# A nanobody against prefoldin subunit beta

The target was prefoldin subunit beta, part of a chaperone that handles unfolded proteins. All structures and binding outcomes here are predictions from modelled interfaces, not measurements.

Target sequence: MAENEEIQKEIIRLQNFERQMQAVMMQKQQIQVQLGEIGLALEELGKANEEEEVYKTIGNVMIKSSAKDAKSELEEKKTLMEGRMKTLEEQEGKLRGELQRLQKKLQEEMGSSDEAS

Starting nanobody, numbered sequentially along the chain: DVQLVESGGGSVQAGGSLRLSCAASGKTSSIYSVGWFRQAPGKEREGVAAGLTKVSNTYYADSVKGRFTVSLDNAENTVYLQMNSLKPEDTALYYCAAAKKIISSSLSPSDFDYWGQGTQVTVSS

Modelled complex:
Amino acid sequence: MAENEEIQKEIIRLQNFERQMQAVMMQKQQIQVQLGEIGLALEELGKANEEEEVYKTIGNVMIKSSAKDAKSELEEKKTLMEGRMKTLEEQEGKLRGELQRLQKKLQEEMGSSDEAS
Amino acid sequence: DVQLVESGGGSVQAGGSLRLSCAASGKTSSIYSVGWFRQAPGKEREGVAAGLTKVSNTYYADSVKGRFTVSLDNAENTVYLQMNSLKPEDTALYYCAAAKKIISSSLSPSDFDYWGQGTQVTVSS
């Protein structure tokens, strides 16, 4: 009764960590998509003359720019996104450690309960 | 070291019910989580319902909540999936899965260690 209630509280804690992990993985996926798009754009811009006219999208508007300026902006954005990815990877590592530790703790508690049989 | 065998699949009309069974054998004392997954042609395998073997904790995909119920019979080492109010979109190959770790809310296939061969469920309109 009290043991089962305590295990249920720990399961709720595990569920909270699982939800946080899911959120981190979703954020990482969003950044991975952005980095892929930036990489493709930078590859194409590397083929262009620096003064070549290109268009960039701001909201629902396309604005004229140069290949030089677009490349510079994308490189800055890439650096920002890489930094955010590193932060998310660190957060993922911490959450994974907490998840594994709590999973193991709960399994030991449940295994002890079952040894009477 | 664990084997899972599903049964109970078949064809039903929309609105009907089916009860799937999954018999577990081998070293089942090491299993803390069980679940049901399904895969329709051309789609990725998706989690349907899951639960813990040693304490009460069950959870469901949003698409089946209120219609499907997972239950366990530890004496028979059997997991059931009661499927009510079936829809054509429930048509899929249904898999039983098990894990050596406690999984309390995830329906990700990568978290599960053991799998059955699947049983076909077909729901006609």

The nanobody lay across two helical stretches of the target. In CDR3, I102 packed against target L14, L106, Q107 and M110, while its backbone hydrogen-bonded to target Q103 and Q107. S104 bonded to target Q15 and E18, S105 to E18, and the K100 backbone to Q107.

In CDR1, Y32 rested on target Q107 and M110. In CDR2, L52 covered target I11, V55 met target I7 and M110, and K54 formed a salt bridge with target D114. S56 and N57 bonded to target Q8 and Q15, respectively.

Each variant was built on and compared with the best design so far, called the reference. All changes are in the nanobody.

## N57L+S104Y

Once N57L+S104Y was in the sequence, predicted affinity was far lower, and no reliable pose emerged. Leucine could not reproduce the hydrogen bond from N57 to target Q15, and tyrosine put a large ring where serine had fitted against target Q15 and E18. Either could have been responsible.

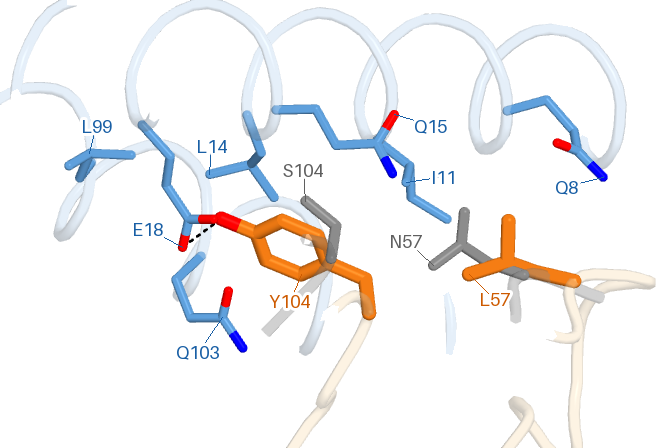
S104Y and N57L near target Q15 and E18, with old side chains in gray, new ones in orange and target residues in blue. The close-ups each come from a single predicted structure, whose polar contacts are dashed; a bond that most other predictions lack is treated as absent in the text.

## I102N+I103W+S105G+S106G

Against the reference, I102N+I103W+S105G+S106G likely lost heavily on binding, with no dependable placement. I103 and S106 had only grazed target E18, but I102 had filled a largely hydrophobic patch, a poor home for polar asparagine. The glycines also removed the S105 hydroxyl and may have loosened the loop.

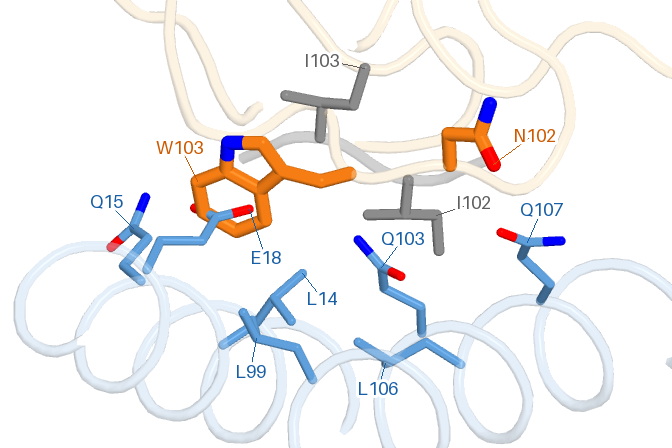
I102N and I103W, laid onto the reference pose, near target L14, E18 and L106.

## I31L+Y32K+T53I+N57L

With I31L+Y32K+T53I+N57L adopted, the binder was predicted to bind far more loosely, and its position was uncertain. I31 and T53 had made no lasting target contact. Likelier causes were trading the ring on target Q107 and M110 for a flexible, charged chain, or removing the amide that bonded to target Q15.

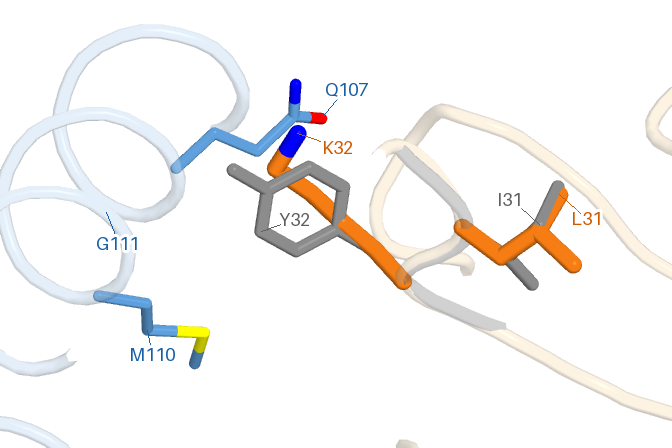
Y32K and I31L, laid onto the reference pose, with target Q107, M110 and G111.

## Y32K+K101L+S104L+D113A

With Y32K+K101L+S104L+D113A in place, computed affinity fell sharply and no convincing complex formed. K101 had only brushed target Q103 and Q107, and D113 had no steady contact. Suspicion therefore fell on the missing Y32 ring and on leucine crowding target Q15 and E18, though neither was isolated.

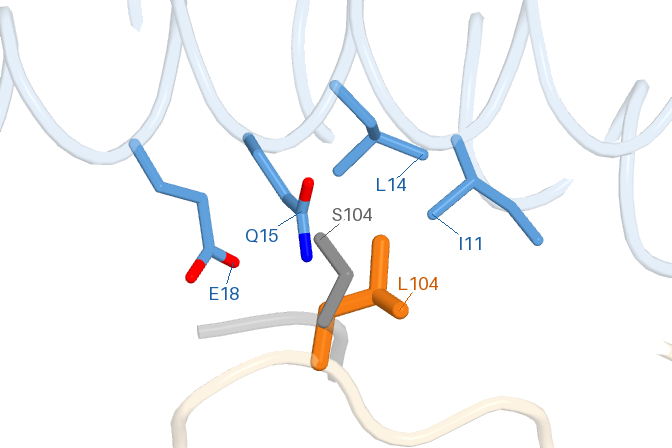
S104L beside target I11, L14, Q15 and E18.

## I102V

Against the reference, I102V likely won on binding, and it became the new reference. Valine kept the packing on target L14, L106, Q107 and M110 and the backbone bonds to Q103 and Q107, while the K100 backbone lost its bond to target Q107. These contacts did not explain the gain. Perhaps a branched hydrophobic side chain one carbon smaller fitted more comfortably.

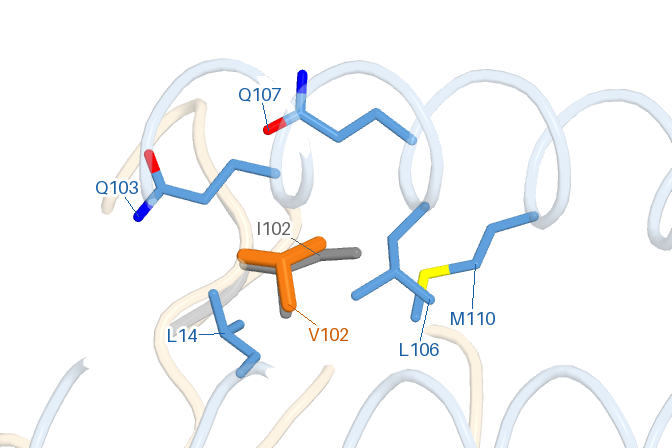
I102V among target L14, Q103, L106, Q107 and M110.

## V55P+N57S+K101R+S105G

Once V55P+N57S+K101R+S105G was adopted, the binder was expected to hold the target much more loosely, with no trustworthy pose. In the reference, V55 packed on target M110, K101 on target Q103, and N57 and S105 bonded to target Q15 and E18, respectively. Proline may have distorted CDR2, and serine may have been too short to reach Q15, but the effects could not be separated.

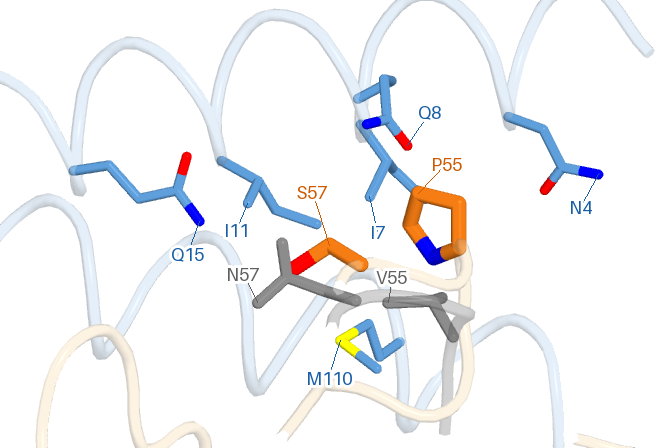
V55P and N57S near target I7, Q8, I11, Q15 and M110.

## Y32K+V55I

Once Y32K+V55I was in the sequence, predicted affinity was much lower, and the binder had no settled position. Both original residues had packed on target M110. Isoleucine added only one carbon, so the lysine was the stronger suspect, although crowding at position 55 remained possible.

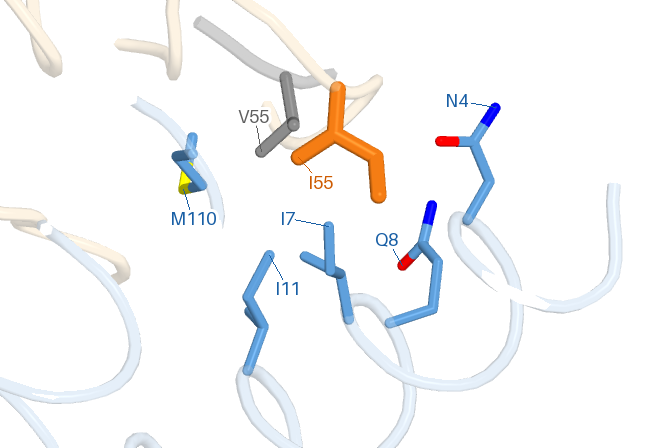
V55I near target I7, I11 and M110.

## Y32F+L52I+K100R+S105N

Against the reference, Y32F+L52I+K100R+S105N likely lost on binding. F32 preserved the ring's packing, I52 reached target M110 as well as I11, and the R100 backbone bonded to target Q107. However, N105 only skimmed target E18, where serine had hydrogen-bonded. V55 also left target M110, N57 lost its bond to target Q15, and V102 its bond to target Q107. The scattered losses suggested a shifted fit.

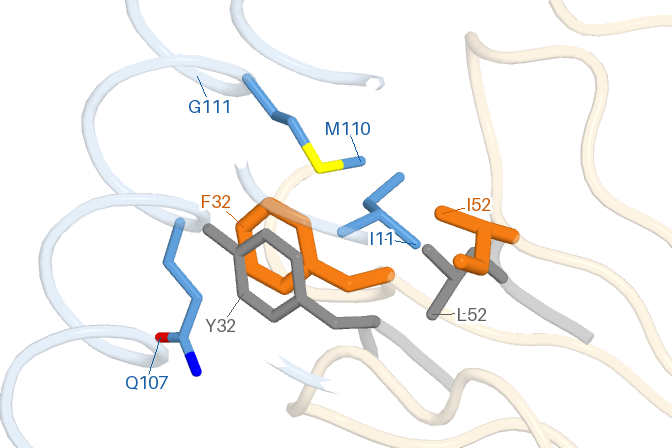
Y32F and L52I with target I11, Q107, M110 and G111.

## S105A+S106T

With S105A+S106T adopted, the binder was predicted to bind about as before, and the reference stayed. A105 gave up the bonds to target E18 and only grazed Q15, while T106 brushed target Q22. L52 lost its packing on target I11, N57 switched from target Q15 to Q8, and the backbone bond to target Q107 passed from V102 to K100. New bonds may have offset the losses, and the S105 hydroxyl appeared dispensable.

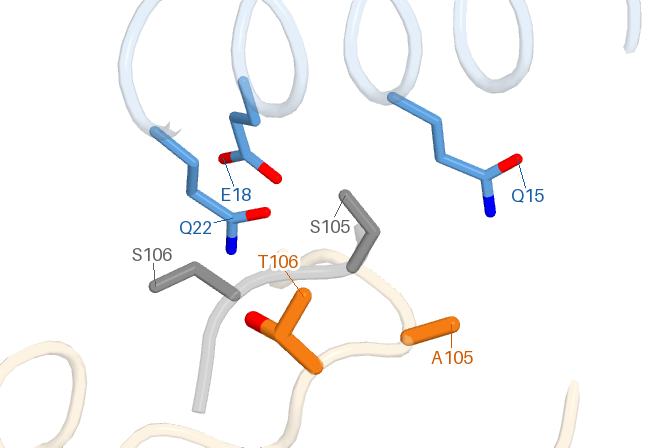
S105A and S106T near target Q15, E18 and Q22.

## K100D

With K100D in the sequence, computed affinity was essentially unchanged, so the change was not kept. Lysine and aspartate both made only glancing contact with target Q107. Tolerance of a charge reversal suggested that this side chain contributed little to the interface.

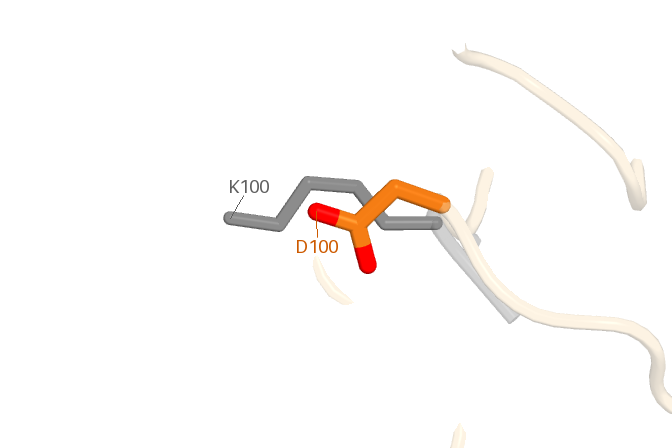
K100D, with no target residue close enough to be drawn.

## S104H

Against the reference, S104H likely lost by a wide margin, leaving no reliable pose. Serine had nestled against target Q15, with backbone bonds to Q15 and E18 and a side-chain bond to E18. Histidine can also hydrogen-bond, so size was the more plausible problem. This single change supported the idea that tyrosine and leucine had also been too bulky here.

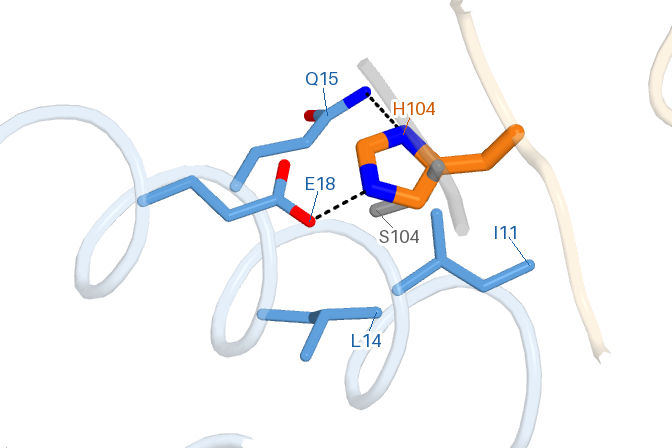
S104H beside target I11, L14, Q15 and E18.

## L52M+V55I+S104D+S105R

Once L52M+V55I+S104D+S105R was adopted, modelled binding was far looser and the placement uncertain. The CDR2 changes kept hydrophobic residues at the positions facing target I11 and M110. The CDR3 changes were harsher, replacing the serines bonded to target E18 with an aspartate that could repel it and a bulky arginine.

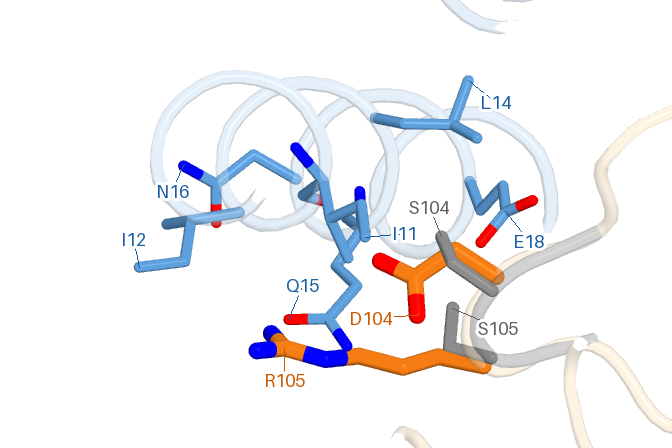
S104D and S105R, laid onto the reference pose, near target L14, Q15 and E18.

## N57D

Once N57D was in the sequence, predicted affinity was lower. D57 lost the bond to target Q15 and only brushed Q8 and I11. The K100 backbone regained target Q107, but V102 lost its bond and packing there, and S104 lost its backbone bond to target E18. Swapping a neutral amide for a charged group that cannot donate hydrogen bonds apparently disturbed CDR3 as well.

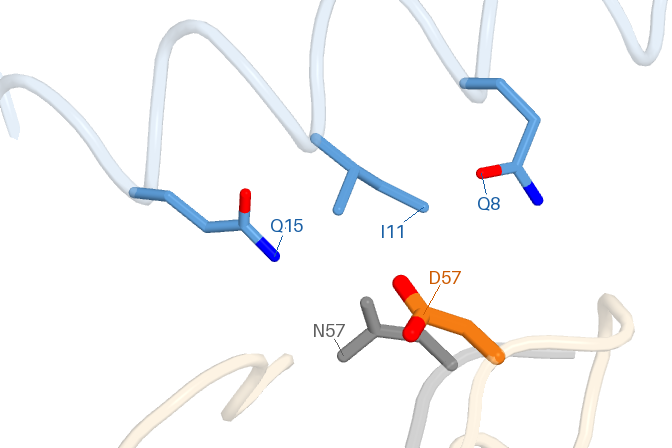
N57D near target Q8, I11 and Q15.

## Y32K+K101N

Against the reference, Y32K+K101N likely lost heavily, with no credible complex. It removed the ring on target Q107 and M110 and shortened the side chain lying on target Q103. Every Y32K variant had fared this way, which implicated the lysine, although it was never tested alone.

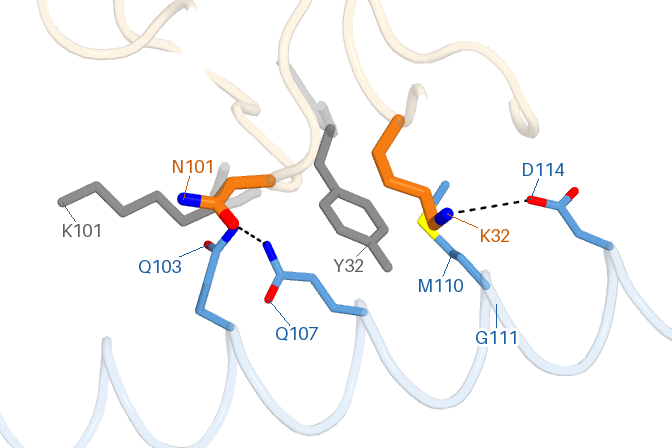
Y32K and K101N with target Q103, Q107, M110 and D114.

## I103W+S104A

With I103W+S104A adopted, the binder was predicted to bind more tightly, and this variant became the reference. W103 packed on target E18, which isoleucine had merely grazed. A104 gave up the side-chain bond to target E18, but kept the backbone bonds and packed on L14 as well as Q15. The S106 backbone gained a bond to target E18.

Smallness thus seemed to matter more than a hydroxyl at position 104, though the pair shared the credit. I103W had also appeared in an earlier losing variant, where its companions were probably at fault.

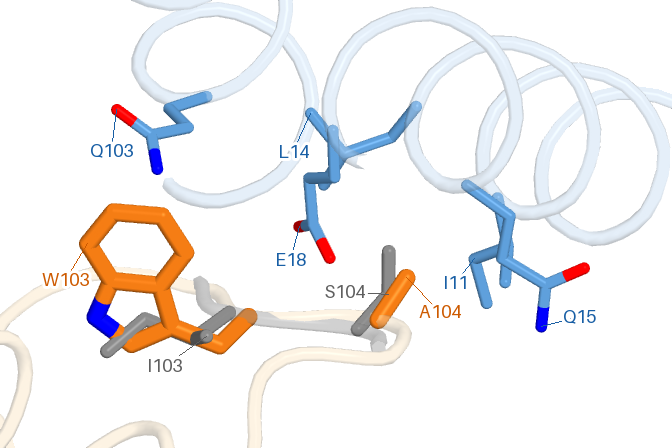
S104A and I103W near target L14, Q15, E18 and Q103.

## Y32F+K100D+S108D+D111N

Once Y32F+K100D+S108D+D111N was in the sequence, predicted affinity was higher, and these changes were kept. F32 packed on target Q107 and M110 as tyrosine had, D100 still only grazed Q107, and positions 108 and 111 made no steady target contact before or after. The new contact lay elsewhere, between W103 and target L99. A subtle shift of CDR3 was plausible, but no single change could be credited.

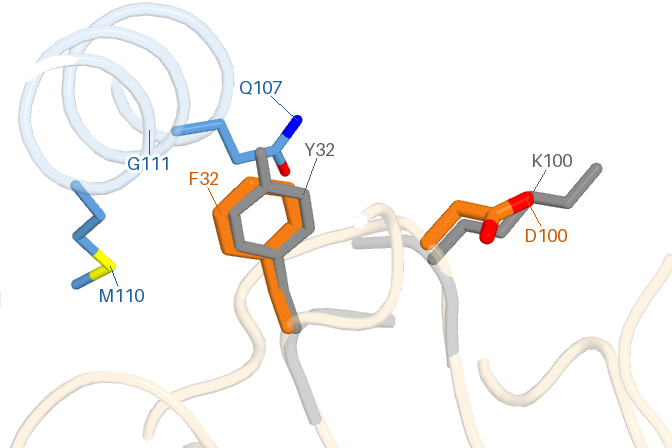
Y32F and K100D with target Q107, M110 and G111.

## The final design

The best design overall carried Y32F+K100D+I102V+I103W+S104A+S108D+D111N. It was predicted to bind far better than the start, with moderate confidence in the modelled interface.

Final sequence: DVQLVESGGGSVQAGGSLRLSCAASGKTSSIFSVGWFRQAPGKEREGVAAGLTKVSNTYYADSVKGRFTVSLDNAENTVYLQMNSLKPEDTALYYCAAADKVWASSLDPSNFDYWGQGTQVTVSS

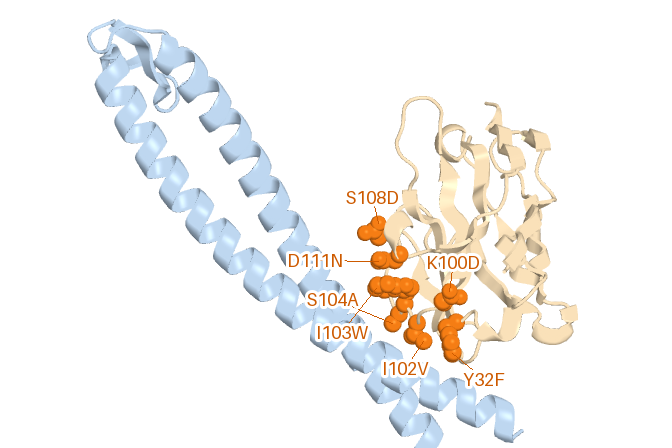
The final complex, with the target in pale blue, the binder in pale orange and side chains that differ from the start as orange spheres.

## What this target wants from a binder

The predictions favored an interface centered on CDR3. Binder position 102 suited a compact hydrophobic residue against target L14, L106, Q107 and M110, with valine ahead of isoleucine. Tryptophan at 103 covered target E18 and L99, paired with a very small residue at 104. The backbone of binder residues 102 and 104 to 106 supplied hydrogen bonds to target Q103, Q107, Q15 and E18.

Around this core, the predictions favored an aromatic ring at binder position 32 on target Q107 and M110, and asparagine at 57 by target Q15. The best design also retained hydrophobic L52 and V55 on target I11 and M110, K101 on target Q103, and the untested K54 salt bridge to target D114. Position 100 tolerated either charge.

The clearest things to avoid were bulk at 104 and aspartate at 57. Lysine at 32, asparagine at 102 and aspartate at 104 also looked unfavorable, though each appeared only alongside other changes.